Side-chain replacements in a minibinder against a bacterial YCII-related domain-containing protein

Target sequence: MTQYILFIQDNTESDPTLAEWGEFLDAARKSGLFKGGSAIGERITIGNAETAKPSDHIGGYMRFDAEDRQEILDLLQRHPVVLHGGSVELCEMPRS

Starting minibinder, 88 residues: SEKKKKELMKLAQKLIDIPTENRKRDIMELMLMLANVPNTLKSEVEAVIEFGEKLYERFKKKGKTEQAKKAKETIELLKKFKEENVPN

Co-folded model of the target and the binder:
Amino acid sequence: MTQYILFIQDNTESDPTLAEWGEFLDAARKSGLFKGGSAIGERITIGNAETAKPSDHIGGYMRFDAEDRQEILDLLQRHPVVLHGGSVELCEMPRS
Amino acid sequence: SEKKKKELMKLAQKLIDIPTENRKRDIMELMLMLANVPNTLKSEVEAVIEFGEKLYERFKKKGKTEQAKKAKETIELLKKFKEENVPN
């Protein structure tokens, strides 16, 4: 079982709909792969703000766990951001 | 019921239809809030009301008086919907 985090960018060409989000989240929950998520709001930079690389283009995240990464990739074909020409980034969360 | 959940989503759409600077992020925020609560009418109505209150506060902070008024009116519709459709 490998843990993943999905970063959801705000680079869509058009606005996703409530219906598209609803259908995707229903599928994600029924898959058993989805482990929660949140929109990302106000940023406060700690430490060196002058050289920080801002995360303003990331609007939210979703957590997934899967034995087979392909299961997540198949689910993500229906992601509203993907359907509207935007980007999501699936990152493996390494175990220590 | 599915009929009541569809009625709830129509009210949620009224919140989303209020003009904002970043509607796609507002939609994502609402839907992720809904995904994190139990799949019951009560929990979903409460999540939509919470989202509406957040929108209202954001509009107030930015001096967007008409948008804040529309958000407040829709929150009141949601509270009435909850009172009429969610058992105590």

The site on the target combined a helical face bearing Leu18, Trp21, Leu25 and Arg29 with strand residues Ile8, Gly36 to Ala39 and Gly59 to Met62, and loop residues including Asp10, Phe34 and Ile40. The binder's first helix rested on target Leu18, while its second helix supplied the remaining contacts. All structures were computed, not measured, and each change's effect was inferred from the score a structure prediction model gave the interface.

The first variant carried Glu29Val and Asn36His in the binder's second helix and was inferior to the starting design by the score. Valine still lay against target Ala39. Histidine kept the hydrogen bond to the backbone of target Gly37 and added contact with Ser38. Binder Ile27 lost target Trp21, but the contacts at the replaced positions did not explain the decline.

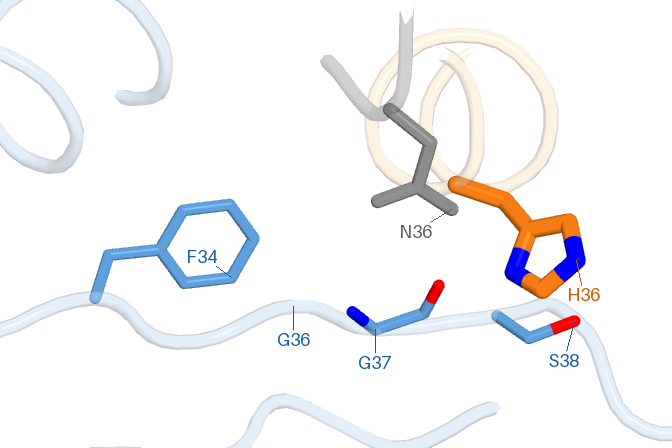
Asn36His, with the old side chain in gray, the new one in orange, and target Phe34, Gly36, Gly37 and Ser38 in blue. These views use one predicted model apiece and draw its polar contacts as dashes; the text goes by what most predictions agree on, which may be fewer bonds.

Arg25Thr with Met28His, in the same helix, scored as far inferior to the start. Arginine had formed a salt bridge with target Asp10 and a hydrogen bond to the Asp56 backbone, whereas threonine found no lasting partner. Histidine retained methionine's contacts with target Ile8 and Trp21 but lost Gly59. A polar ring may have suited this nonpolar patch less well than a flexible chain.

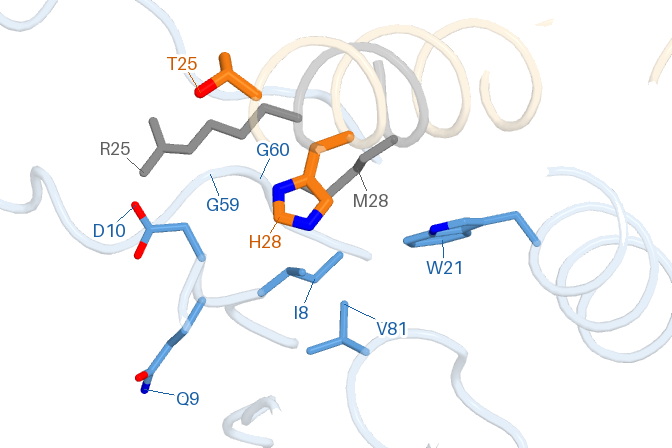
Arg25Thr and Met28His near target Ile8, Asp10, Trp21 and Gly59.

Ile16His in the first helix and Leu32Asn in the second gave a far inferior score. Isoleucine had covered target Leu18, and leucine had lain against target Ser38 and Met62. With both hydrophobic side chains made polar, the binder could not be placed reliably, so there were no new contacts to interpret.

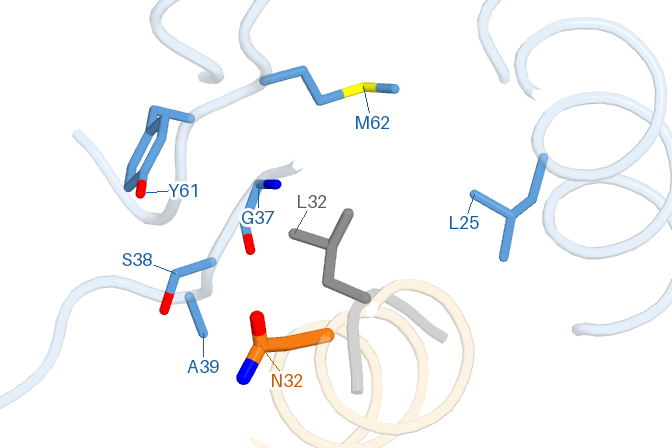
Leu32Asn with target Leu25, Gly37, Ser38 and Met62.

By the score, Ile27Tyr with Leu30Phe in the second helix was far inferior to the starting design. Tyrosine gave up isoleucine's packing against target Trp21 and only grazed Pro16. Phenylalanine met target Leu18 more fully than leucine had, but the backbone of binder Leu34 lost its hydrogen bond to target Arg29. The larger rings may have changed how the helix sat.

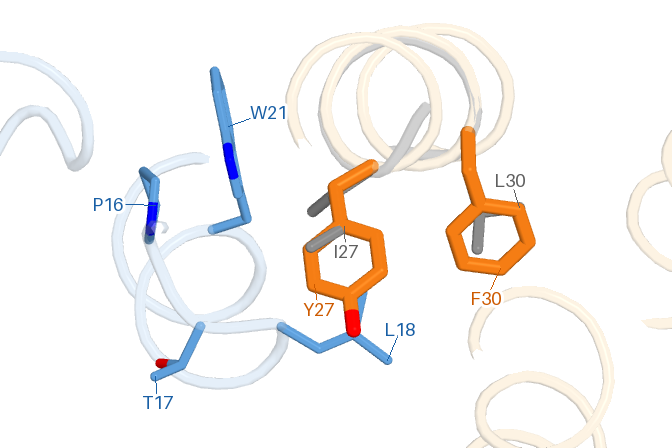
Ile27Tyr and Leu30Phe beside target Pro16, Leu18 and Trp21.

Lys6Ala with Arg25Lys scored about level with the start and was not carried forward. Binder position 6, in the first helix, had no stable target contact in either form. Lysine at 25 gave up the salt bridge to target Asp10 and hydrogen-bonded to the Ile40 backbone, still near the like charge of target Arg43. That salt bridge therefore appeared dispensable.

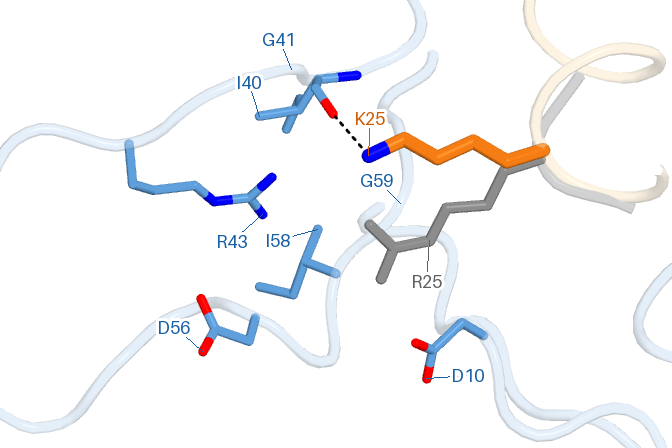
Arg25Lys among target Asp10, Ile40, Arg43 and Asp56.

The replacements Arg25Ala and Met28Gly left the design far inferior by the score. Alanine kept none of arginine's contacts, and glycine only brushed target Trp21 where methionine had spanned Ile8, Trp21 and Gly59. Removing both long side chains probably left the interface underfilled, and glycine may also have destabilized the helix.

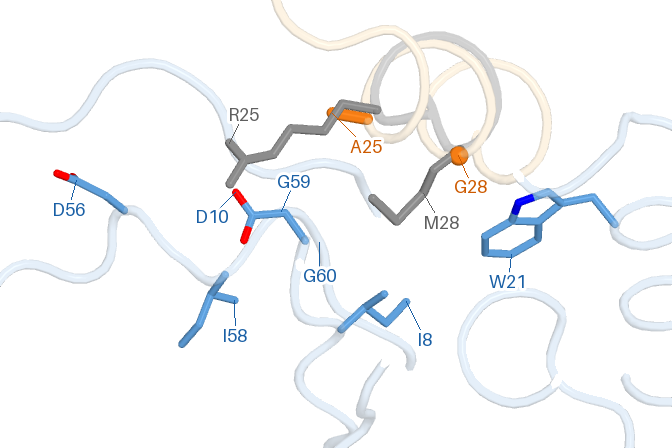
Arg25Ala and Met28Gly facing target Ile8, Asp10, Trp21 and Gly59.

A variant with Asn22Leu in a binder loop and Leu32Ile in the second helix was far inferior in score to the start. Neither residue at 22 engaged the target. Isoleucine at 32 touched target Gly37 and Ser38 but missed Met62, which leucine had reached. Branching closer to the backbone may have fitted this surface poorly, although the two replacements were not separated.

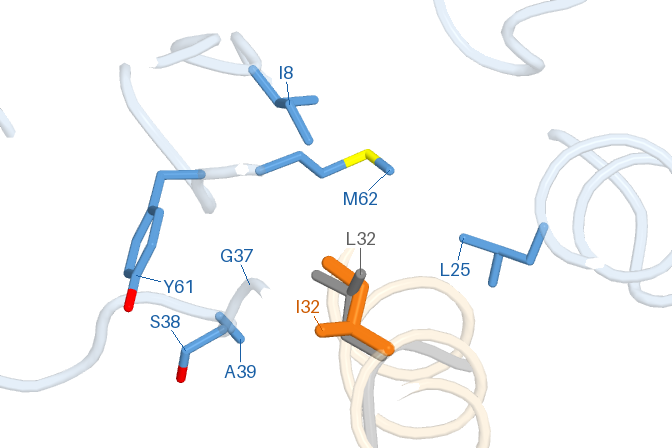
Leu32Ile against target Gly37, Ser38 and Met62.

Pairing Arg25Lys with Ile27Thr made little difference to the score, and the start remained the best design so far. Lysine again bonded to the backbone of target Ile40. Threonine lay against target Leu18, whereas isoleucine had met Trp21, suggesting that binder position 27 could accept a smaller, more polar residue.

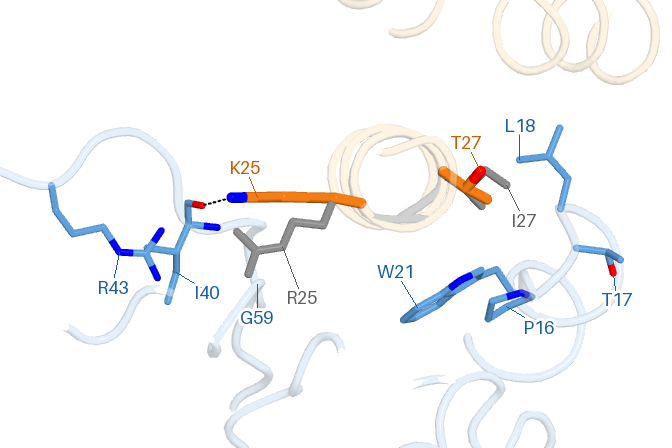
Arg25Lys and Ile27Thr with target Leu18, Trp21, Ile40 and Gly59.

Val37Gly and Asn39Asp, in the loop after the binder's second helix, produced a variant superior to the start by the score. Asparagine had only skimmed target Arg29, but aspartate packed against it and formed a salt bridge, despite the nearby negative charge of target Asp26. Glycine came just within reach of Arg29, where valine had made no stable contact. Elsewhere, binder Met28 gained target Ala39 and Gly60. Charge pairing, a more adaptable loop or both could have helped. This became the best design so far.

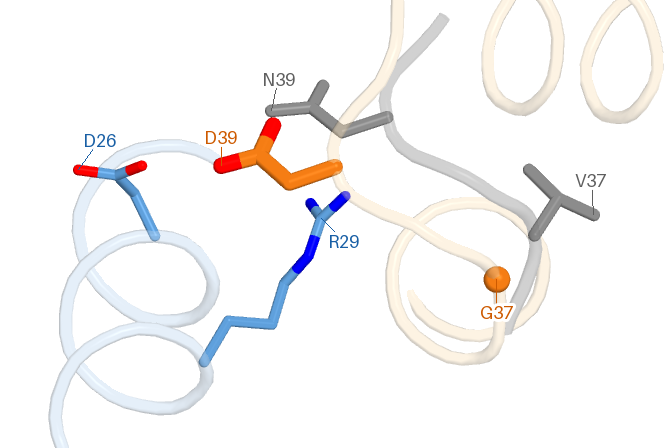
Val37Gly and Asn39Asp near target Asp26 and Arg29.

On that new background, Met28Arg with Ala35Met in the second helix scored as far inferior. Arginine touched target Asp10 and Trp21 but abandoned methionine's contacts with Ile8, Ala39, Gly59 and Gly60. Methionine at 35 added target Trp21 and Met62 to alanine's Leu25 and Phe34, while binder Leu32 lost Met62. A charge in the nonpolar patch and crowding beside Leu32 were both plausible causes.

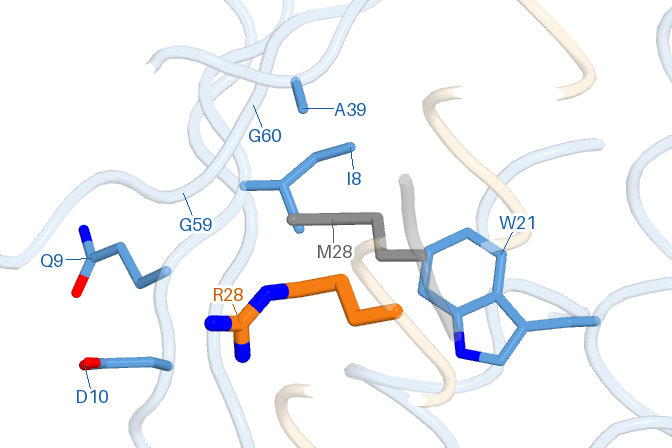
Met28Arg among target Ile8, Asp10, Trp21, Ala39 and Gly59.

With Arg25Asn and the third-helix replacement Glu44Asp, the score was inferior to that of the best design so far. In that design, arginine bonded to the backbone of target Ile40, whereas asparagine only grazed target Ala39 and Gly59. Aspartate lost glutamate's salt bridge to target Arg29. Both new side chains seemed too short to reach the former partners.

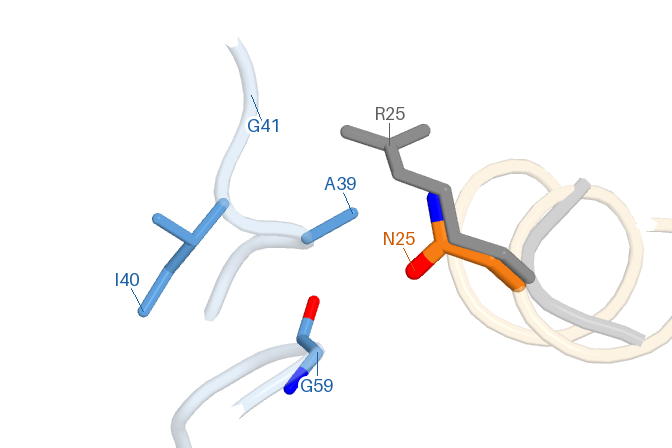
Arg25Asn beside target Ala39, Ile40 and Gly59.

Leu32Lys with Gly37Tyr in the binder proved far inferior by the score. Leucine had nestled among target Leu25, Gly37, Ser38 and Met62, and the loop glycine had sat at the edge of target Arg29. The prediction gave no trustworthy arrangement for the new complex. Burying a charge or restricting the loop might have been responsible.

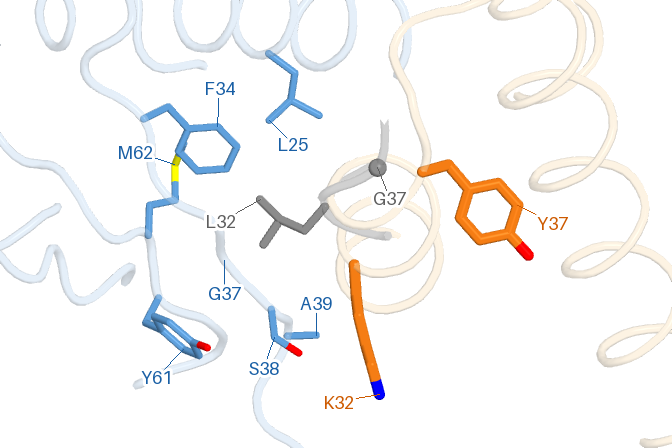
Binder Leu32Lys and Gly37Tyr with target Leu25, Phe34, Ser38 and Met62.

Next came Met28Ile and Asn36Val, far inferior in score to the best design so far. Of methionine's target partners, isoleucine kept only Ile8. Valine lay against target Gly36 and Gly37 but could not reproduce asparagine's hydrogen bond to the Gly37 backbone. Both new residues branch near the main chain, which may have compromised reach and helix geometry. A new salt bridge from binder Arg23 to target Asp15 evidently did not compensate.

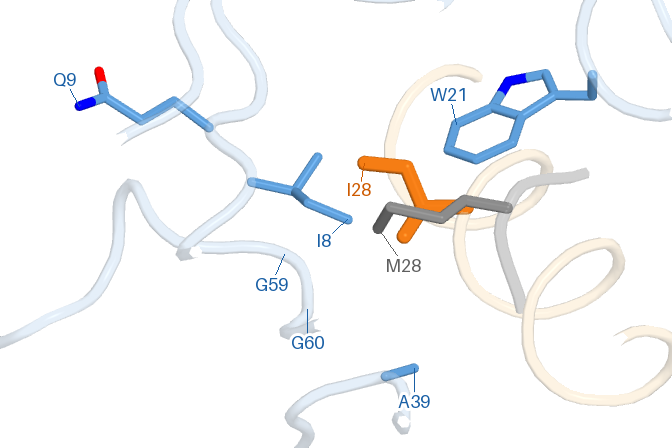
Met28Ile near target Ile8, Trp21, Ala39, Gly59 and Gly60.

Lys24Ala and Ile27Thr, early in the second helix, made the design superior by the score. Lysine had hydrogen-bonded to target Thr12 and the Asp10 backbone, while alanine only brushed Thr12, Asp15 and Pro16. Threonine kept target Leu18 but gave up Trp21. The salt bridges from binder Asp39 and Glu44 to target Arg29 also disappeared, so the contacts did not explain the gain. Avoiding the cost of confining a flexible, charged lysine was one possibility, but neither replacement was tested alone. Both joined the loop replacements in the best design so far.

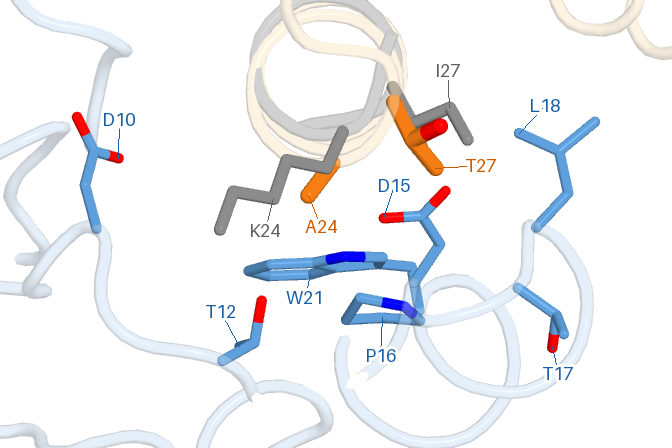
Lys24Ala and Ile27Thr with target Asp10, Thr12, Leu18 and Trp21.

Against this design, Met28Ile with Met31Leu had a far inferior score. Isoleucine held target Ile8 and Trp21 but lost Ala39, Gly59 and Gly60. Leucine, a helical turn along, kept target Trp21 and exchanged Leu18 for Leu25, and binder Asn36 lost its hydrogen bond to the target backbone. The result again suggested that position 28 needed methionine's reach across the strands.

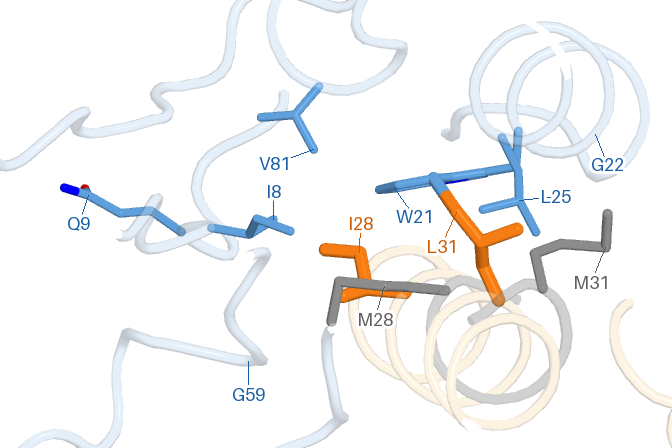
Met28Ile and Met31Leu facing target Ile8, Trp21, Leu25 and Gly59.

Ala12Val in the first helix, together with Met31Trp, was far inferior by the score. Valine met target Leu18 more closely than alanine had, and tryptophan added target Gly22 and Leu25 to methionine's Leu18 and Trp21. However, binder Thr27 lost target Leu18, and Met28 lost target Ala39 and Gly60. Extra bulk against the target helix may have propped the binder away from the strands.

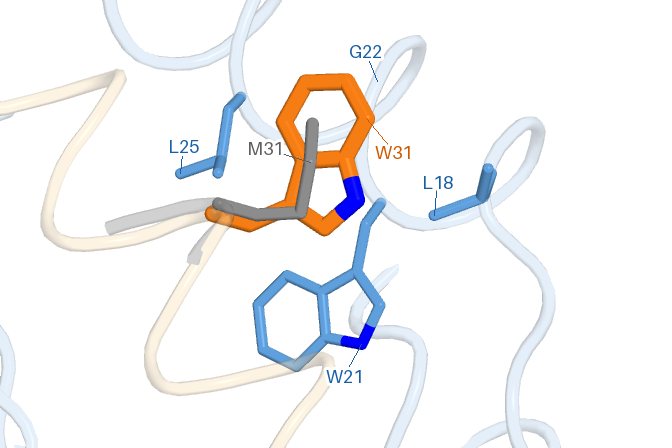
Met31Trp against target Leu18, Trp21, Gly22 and Leu25.

The score placed Gln13Ile with Pro38Tyr as far inferior to the best design so far. In the first helix, isoleucine retained little of glutamine's packing against target Leu18. In the loop, tyrosine lost proline's slight contact with target Arg29, and the backbone hydrogen bond from binder Gly37 to that arginine vanished. Proline may have held the loop in a useful shape.

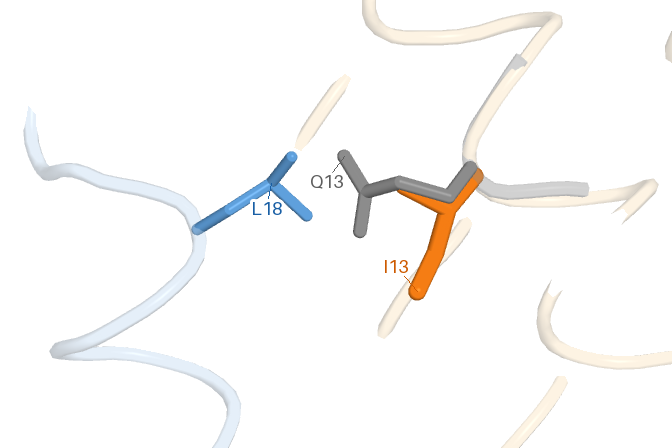
Gln13Ile beside target Leu18, with the old binder laid onto the new pose.

Arg25Lys with Leu30Val was comparable in score to the best design so far and was not kept. Lysine preserved arginine's hydrogen bond to the target Ile40 backbone, and valine, like leucine, scarcely met target Leu18. Binder Asp39 and Glu44 regained their salt bridges to target Arg29 without evident benefit.

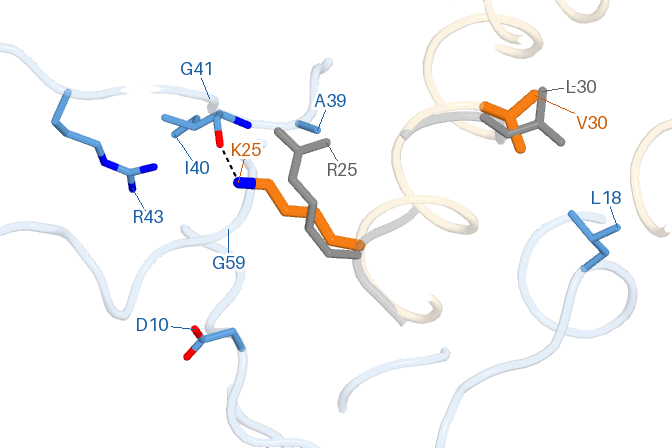
Arg25Lys and Leu30Val with target Leu18, Ile40, Arg43 and Gly59.

Ala24Ser and Asp39Asn left the score essentially unchanged, and neither was adopted. Serine, like alanine, sat at the fringe of target Thr12, Asp15 and Pro16. Both residues at binder position 39 only skimmed target Arg29, while binder Asn22 gained a hydrogen bond to target Asp10. The negative charge at 39 thus seemed unnecessary on this background.

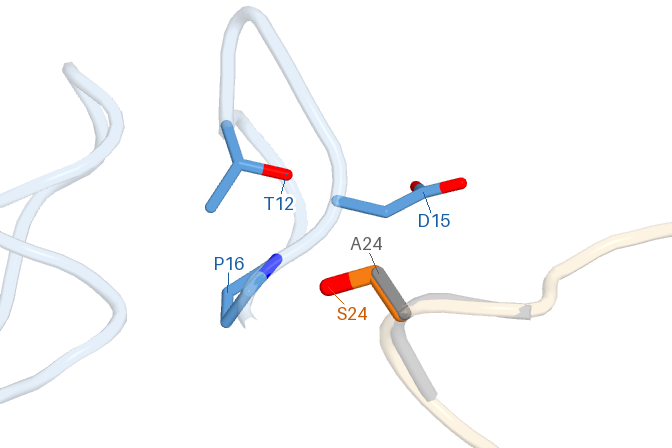
Ala24Ser near target Thr12, Asp15 and Pro16.

The best design overall carried Lys24Ala, Ile27Thr, Val37Gly and Asn39Asp. It was superior to the start by the score, and its interface was predicted with confidence.

Final sequence: SEKKKKELMKLAQKLIDIPTENRARDTMELMLMLANGPDTLKSEVEAVIEFGEKLYERFKKKGKTEQAKKAKETIELLKKFKEENVPN

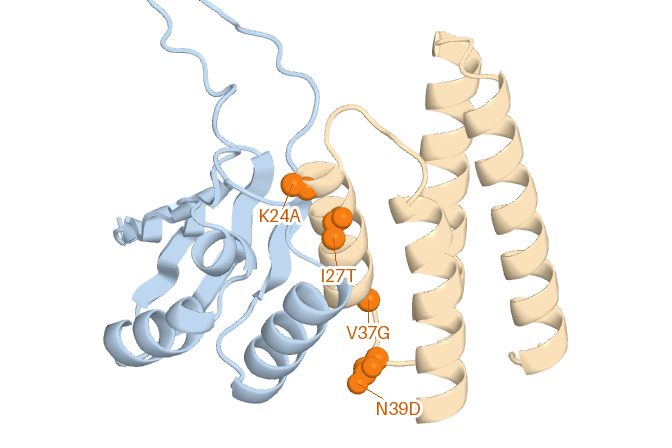
The whole final complex, with the target in pale blue, the binder in pale orange and the side chains that differ from the start as orange spheres.

The predictions favored a binder whose second helix laid closely fitting nonpolar side chains across the target's helix and strands, although paired replacements left each position's role an inference. The core was a long, flexible Met28 reaching target Ile8, Trp21, Ala39, Gly59 and Gly60, with Met31 on target Leu18 and Trp21, Leu32 on target Gly37 and Ser38, and a small Ala35 against target Leu25 and Phe34. Binder Met9, Gln13 and Ile16 covered target Leu18 from the first helix.

Around that core, the predictions favored a long arginine or lysine at binder position 25 and asparagine at 36, bonding to the backbones of target Ile40 and Gly37 respectively. Small residues suited binder positions 24 and 27, and the binder's Gly37 and Pro38 suited the loop beside target Arg29, where salt bridges appeared optional. The changes to avoid were charge, polarity, shortening or branching near the backbone at binder positions 28 and 32, short side chains at 25, and added bulk at 27, 31, 35 or in that loop.